The target is a 68-residue protein sequence annotated as a cation transporter from a Candidatus Woesearchaeota archaeon, possibly a single domain of a larger protein. The site of interest is a mostly helical surface, with adjoining loops, that mixes hydrophobic and charged side chains. The binder is an antibody Fv with a heavy chain (HC) and a light chain (LC). Every structure and outcome here is a computational prediction, and none comes from an assay.

Target sequence: MKKVNIKIKGMHCPSCEILIQDILEETEGVKKAKVSLKTNSAEIEFDEKEVQLDYLKSLIRQEGYKIE

Starting Fv: VH: QVQLLQSGAELVRPGSSVKISCKASGYTSKLARTHWVKQRPGQGLEWIGQIIIGYDLIHYNGNFRDKATLTADKSSSTAYMHLSSLTSEDSAVYFCARRDKKLGATAYWGQGTLVTVSA VL: DIQMTQSPASLSVSVGETVTITCRASENIGFNLIWYQQKQGKSPQLLVYATTNLADGVPSRFSGSGSGTQYSLKINSLQSEDFGSYYCQHRFDIDSTFGAGTKLEIK

Numbering runs sequentially along each chain rather than following an antibody scheme. Binder residues are marked HC or LC, and unmarked residues belong to the target. Each mutant is compared with the baseline, the best design so far. The first baseline is the starting Fv, for which no reliable bound structure emerges.

In the mutant with R to N at LC position 91, the predicted interaction with the target is strengthened. The complex now has a well-defined arrangement, in which LC N91, in CDR-L3, hydrogen bonds through its backbone to Q62. Since any residue has a backbone, the benefit may come from removing a long, charged side chain. This mutant becomes the baseline.

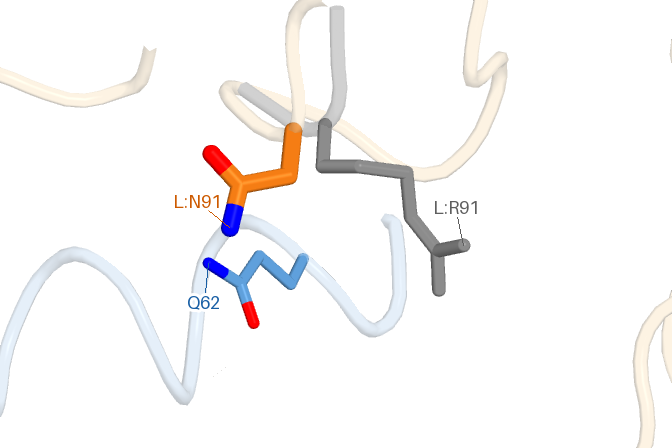
R to N at LC position 91 beside Q62, with the old side chain gray, the new one orange and target residues blue. In every panel, a dashed line is a polar contact in that particular model; a bond that most other predictions lack is treated as absent in the text.

With K to R at HC position 101 and F to A at LC position 31, the binder is predicted to match the baseline. HC K101, in CDR-H3, lies against E26, forming a salt bridge and a hydrogen bond to its backbone. Arginine instead touches I23 and bonds to that backbone. In CDR-L1, alanine gives up the phenylalanine's contact with Y55 and S58. Neither original side chain seems essential, but the baseline stays.

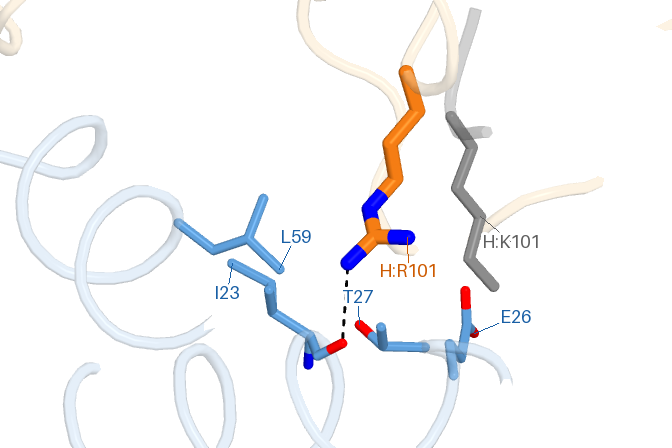
K to R at HC position 101, with I23, E26, T27 and L59.

Introduced into the baseline, L to Y at HC position 31 is a neutral change for predicted binding. The CDR-H1 leucine rests on I23 and E26, and the larger ring also reaches L19. However, HC Y55 stops packing against D22 and HC K101 loses its bond to the E26 backbone, which may cancel the gain.

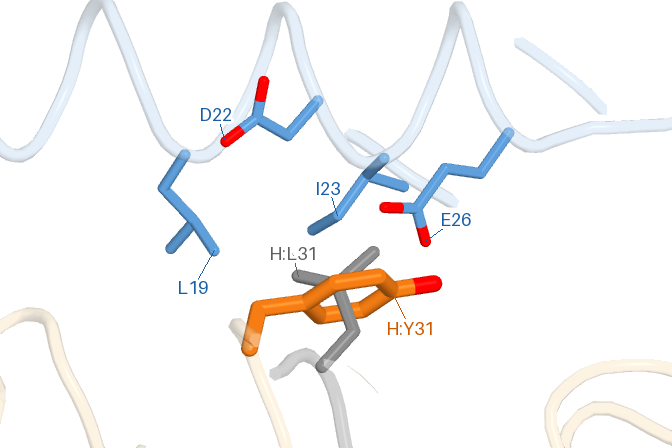
L to Y at HC position 31, with L19, D22, I23 and E26.

If I to L at HC position 52 and F to S at LC position 92 are introduced, the computed verdict is no change. Leucine covers L19 from CDR-H2 as its isomer does, while serine only grazes R61 and Q62, where phenylalanine leans on R61. HC K101 trades its bond to the E26 backbone for one to the target's Y55, and HC L57 and LC I94 leave L19 and G64, respectively.

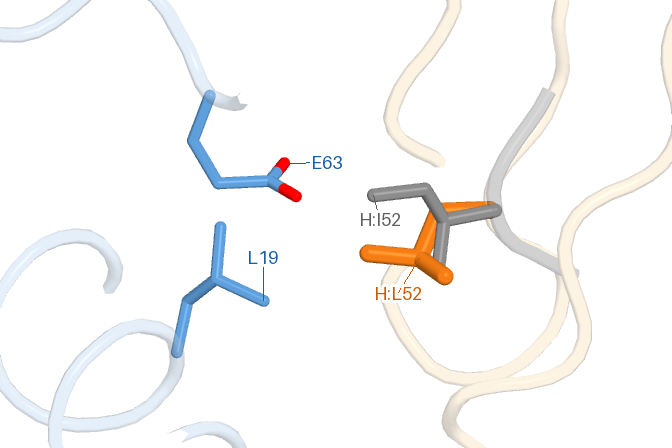
I to L at HC position 52, with L19 and E63.

Predicted binding under R to A at HC position 33 is preserved. This CDR-H1 arginine forms a salt bridge with E63, whereas alanine makes no lasting contact. Several other contacts go too, but HC Q50 picks up a hydrogen bond to E63 and the LC F92 backbone bonds to R61. A salt bridge can apparently be spared when other polar groups step in.

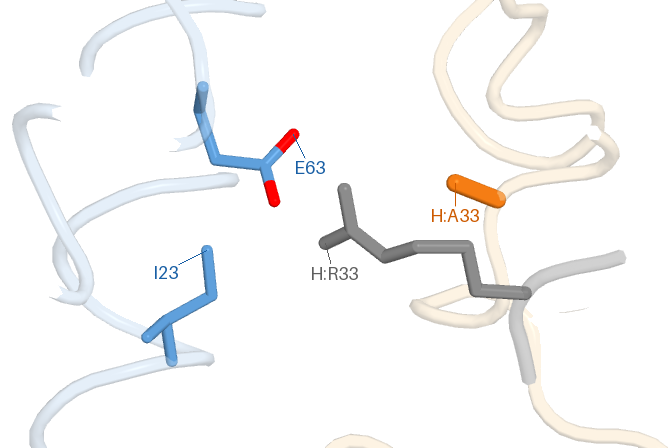
R to A at HC position 33, with I23 and E63.

In the mutant with F to V at LC position 31, the modelled interaction is maintained. Valine moves from the ring's partners, Y55 and S58, to Q52 and D54, with a backbone hydrogen bond to D54. LC N32 gains a bond to S58, while HC K101 loses its polar links to E26. The contacts are redistributed without net benefit.

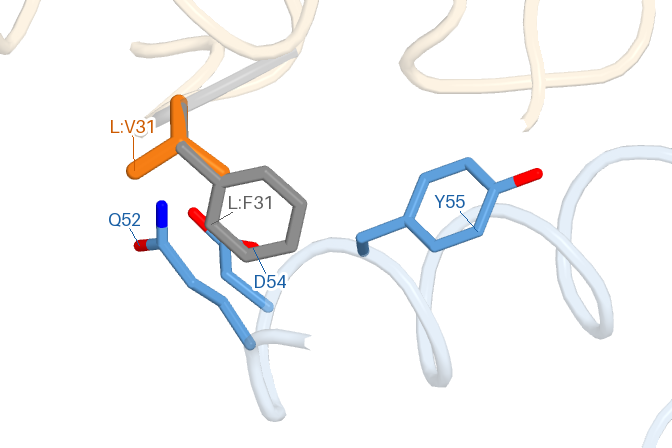
F to V at LC position 31, with Q52, D54 and Y55, the old binder overlaid on the new pose.

With L to W at HC position 31, the binder is expected to perform about as well as the baseline. Tryptophan spans L19, I23 and E26 and hydrogen bonds to E26, but the same neighboring contacts vanish as with tyrosine. Extra bulk here seems to add nothing over leucine.

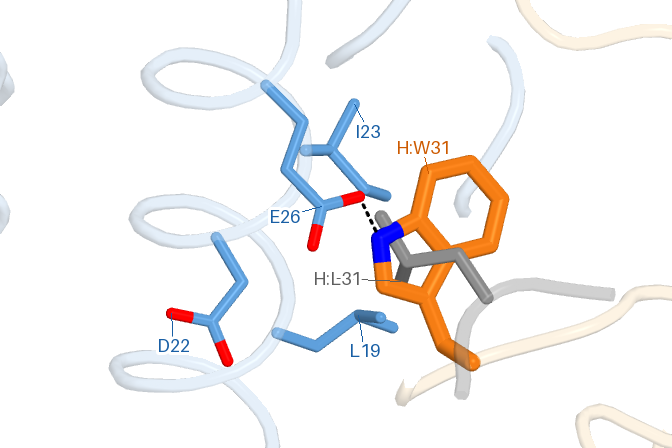
L to W at HC position 31, with L19, D22, I23 and E26.

Together, K to F at HC position 101 and G to R at HC position 104 are an improvement for predicted binding. Phenylalanine exchanges the lysine's links to E26 for hydrophobic contact with I23. Arginine extends from CDR-H3 to hydrogen bond with Q62, where glycine offers nothing, and the HC Y55 backbone gains a bond to S15. The credit cannot be divided, and both changes enter the baseline.

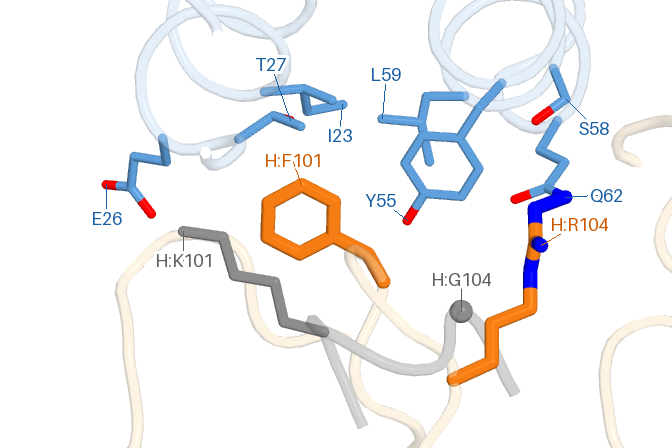
K to F at HC position 101 and G to R at HC position 104, with target residues including I23, E26, Y55 and Q62.

If Y to Q is introduced at HC position 55, the computed verdict is severe impairment. This CDR-H2 tyrosine lies across I18, L19 and D22, hydrogen bonding to D22 and, through its backbone, to S15. With glutamine, the binder cannot be placed reliably. Glutamine can hydrogen bond too, so the broad aromatic surface is probably what it fails to replace.

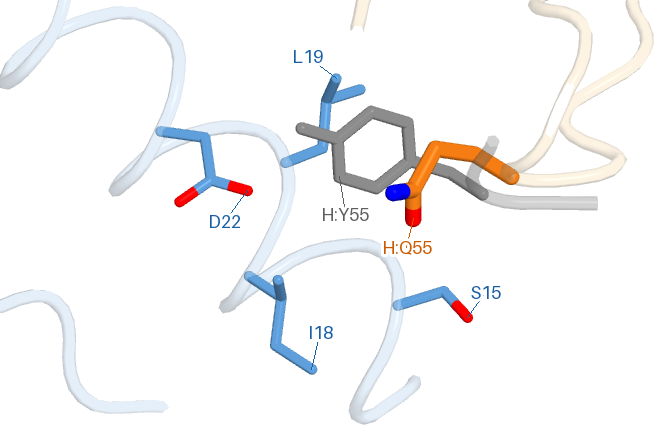
Y to Q at HC position 55, overlaid on the earlier pose, with S15, I18, L19 and D22.

Modelled binding under F to L at HC position 101 is essentially unchanged. Leucine fails to keep the ring's contact with I23, while LC F31 settles against Y55. That ring therefore appears dispensable, though the baseline retains it.

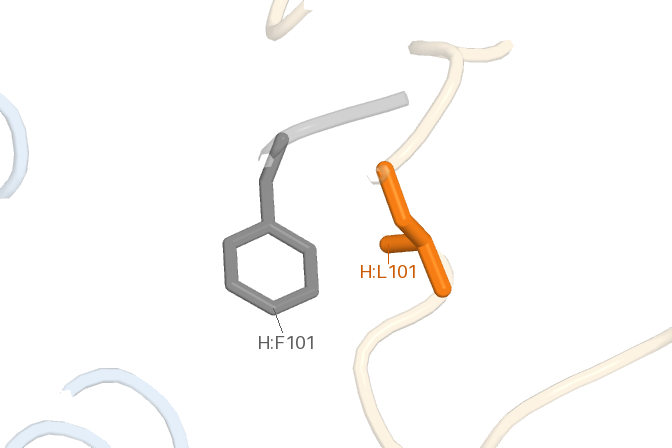
F to L at HC position 101, the old binder overlaid on the new pose, with no target residue near enough to draw.

In the mutant with L to N at HC position 31 and F to L at HC position 101, the predicted interaction is weakened. Asparagine hydrogen bonds to E26 but abandons the leucine's packing against D22, I23 and E26. HC L101 touches E26 rather than I23, and HC R104 gains a salt bridge with E63. Since the change at HC position 101 is neutral alone, the likely cause is lost hydrophobic cover at HC position 31, perhaps compounded by both residues leaving I23.

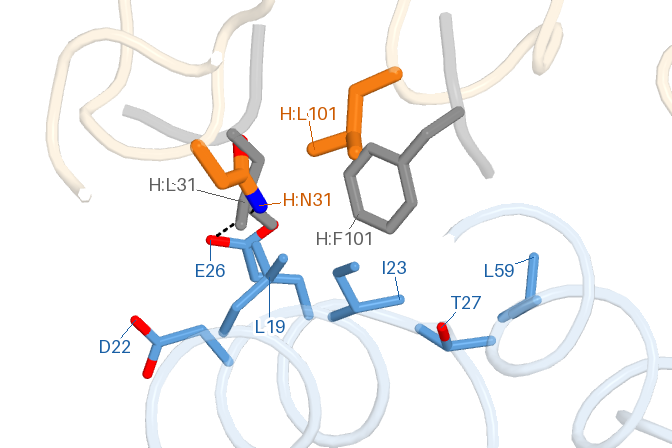
L to N at HC position 31 and F to L at HC position 101, with target residues including D22, I23 and E26.

With R to Y at HC position 33, F to Y at HC position 101, N to L at LC position 32 and F to H at LC position 92, the binder is predicted to equal the baseline. HC Y33 replaces the salt bridge to E63 with packing and a hydrogen bond, and HC Y101 stays on I23. LC L32 loses the asparagine's bond to Q62, but LC N91 gains one, while LC H92 only brushes R61 and Q62. Keeping E63 and Q62 partnered may be what holds the result level.

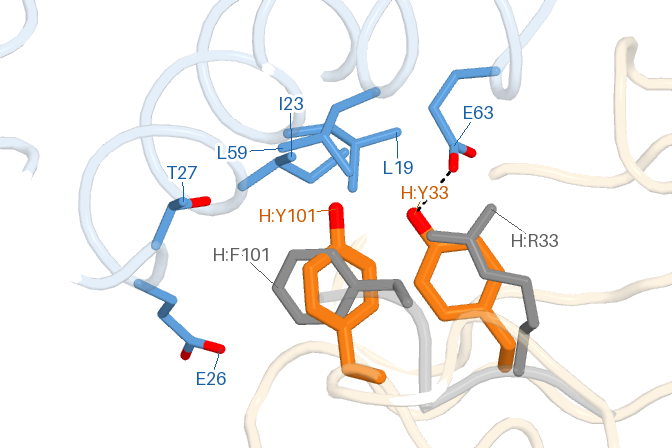
R to Y at HC position 33 and F to Y at HC position 101, with target residues including I23 and E63.

As a set, L to I at HC position 57, F to N at LC position 31, D to Q at LC position 93 and I to A at LC position 94 are a setback for predicted binding. HC I57 stays on S15 and L19, and LC positions 31 and 93 make little contact before or after. LC A94 keeps the isoleucine's contact with E63, drops G64 and forms a backbone-to-backbone bond with Q62. HC H59 gains a bond to the E63 backbone as HC Y55 loses its bond to S15. These exchanges do not clearly explain the decline.

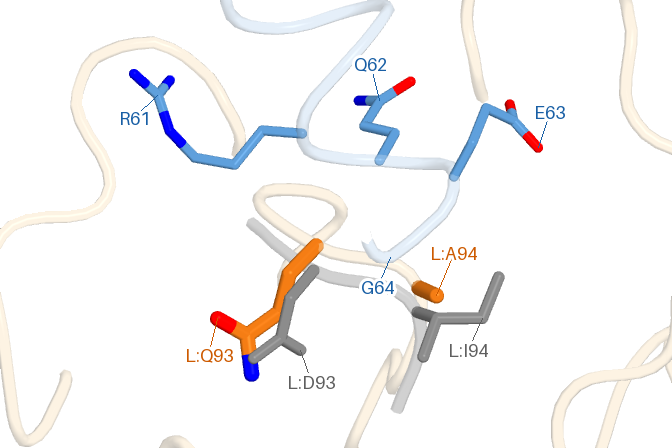
D to Q at LC position 93 and I to A at LC position 94, with R61, Q62, E63 and G64.

If I to N at HC position 52, Y to F at HC position 55, F to S at LC position 31 and F to E at LC position 92 are introduced, the computed verdict is a large impairment. No dependable complex remains. The changes remove a hydrophobic partner of L19, the hydroxyl available to D22 and the ring against R61, and any of these losses could contribute.

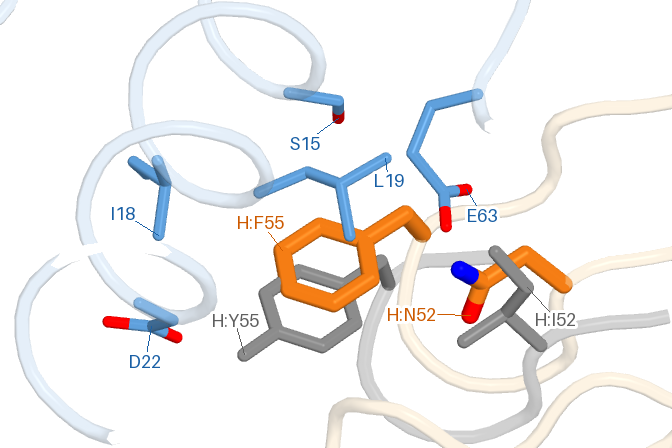
I to N at HC position 52 and Y to F at HC position 55, with S15, I18, L19, D22 and E63.

Predicted binding under R to N at HC position 33, F to Y at HC position 101, F to L at LC position 31 and N to R at LC position 32 is greatly impaired. The binder's placement is again uncertain. HC Y101 is tolerated in an earlier mutant, so suspicion falls on the rest, including the altered partners of E63 and Q62. A bulky arginine may fit poorly at LC position 32, but nothing isolates that effect.

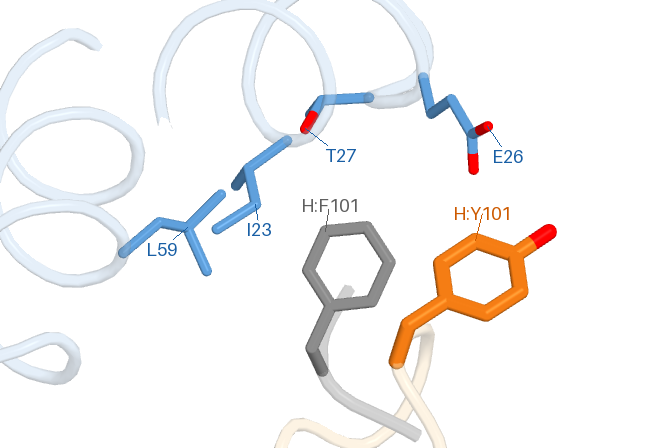
F to Y at HC position 101, overlaid on the earlier pose, with I23, E26, T27 and L59.

In the mutant with R to S at HC position 33, the predicted interaction is greatly strengthened. Serine makes no persistent contact, but HC R104 takes over the salt bridge with E63. LC F31 also meets Y55, while HC Y55 loses its bond to S15. Perhaps the small residue leaves room for a better-placed arginine. That would fit the neutral result for alanine, whose baseline lacks HC R104, although size alone cannot explain the mutant carrying asparagine. The serine joins the baseline.

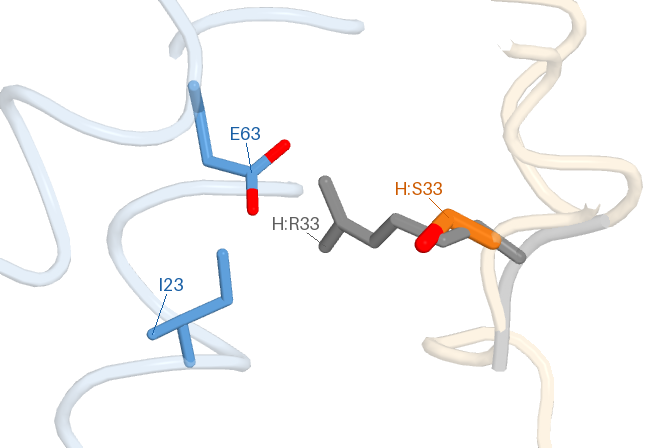
R to S at HC position 33, with I23 and E63.

With I to V at HC position 52, R to M at HC position 99, L to P at HC position 103 and N to H at LC position 32, the binder is predicted to fall far short of the baseline. No trustworthy bound structure is found. Methionine cannot reproduce the salt bridge from HC R99 to E63, and proline, though it replaces a residue without stable contacts, may distort CDR-H3. The partners of L19 and Q62 change too, so the cause is unresolved.

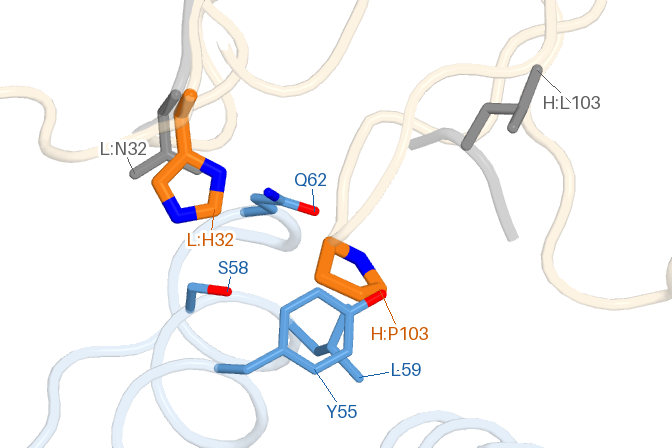
L to P at HC position 103 and N to H at LC position 32, overlaid on the earlier pose, with Y55, S58, L59 and Q62.

Introduced together, I to V at HC position 52, G to H at HC position 54, F to Y at LC position 92 and I to A at LC position 94 improve predicted binding. Valine still covers L19, and histidine, like glycine, stays out of contact. LC Y92 keeps a ring against R61 and adds a backbone hydrogen bond to it, while LC A94 trades packing on E63 and G64 for a bond to the R61 backbone. HC Q50 gains E63, HC L57 reaches C16 and HC R104 meets Y55, although LC N32 releases Q62. A closer fit of CDR-L3 may help, but no change is isolated, and all four are kept.

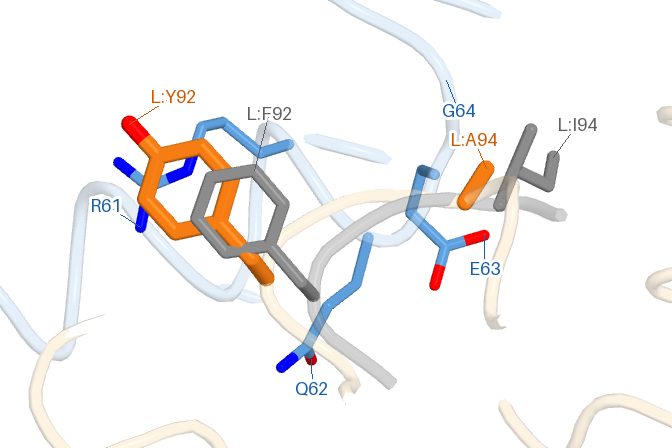
F to Y at LC position 92 and I to A at LC position 94, with R61, Q62, E63 and G64.

This mutant is the best design overall, with a confidently modelled interface and far better predicted binding than the start. It carries HC S33, V52, H54, F101 and R104, together with LC N91, Y92 and A94.

Final Fv: VH: QVQLLQSGAELVRPGSSVKISCKASGYTSKLASTHWVKQRPGQGLEWIGQIVIHYDLIHYNGNFRDKATLTADKSSSTAYMHLSSLTSEDSAVYFCARRDFKLRATAYWGQGTLVTVSA VL: DIQMTQSPASLSVSVGETVTITCRASENIGFNLIWYQQKQGKSPQLLVYATTNLADGVPSRFSGSGSGTQYSLKINSLQSEDFGSYYCQHNYDADSTFGAGTKLEIK

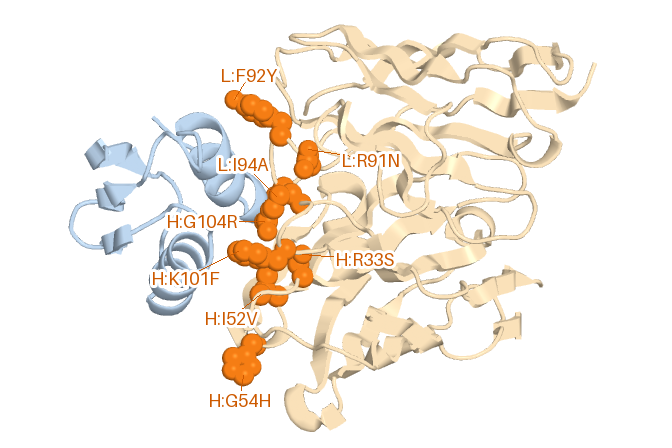
The whole final complex, with the target pale blue, the binder pale orange and side chains that differ from the start as orange spheres.

The predictions favor hydrophobic cover for the helix bearing L19 and I23: tyrosine at HC position 55, which also bonds to D22, aliphatic residues at HC positions 52 and 57, and leucine or an aromatic at HC position 31. HC position 101 is more forgiving, as is LC position 31.

Around R61, Q62 and E63, the predictions favor polar partners. HC R99 and HC R104 pair with E63, supported by HC Q50, with a small serine at HC position 33. In the best design, LC N91, Y92 and A94 offer backbone hydrogen bonds to Q62 and R61, and the tyrosine ring rests on R61.

The clearest things to avoid are glutamine at HC position 55 and, probably, a small polar residue at HC position 31. Making HC position 52 polar, removing the charge at HC position 99, and placing proline at HC position 103 or arginine at LC position 32 are also suspect, though each is seen only alongside other changes.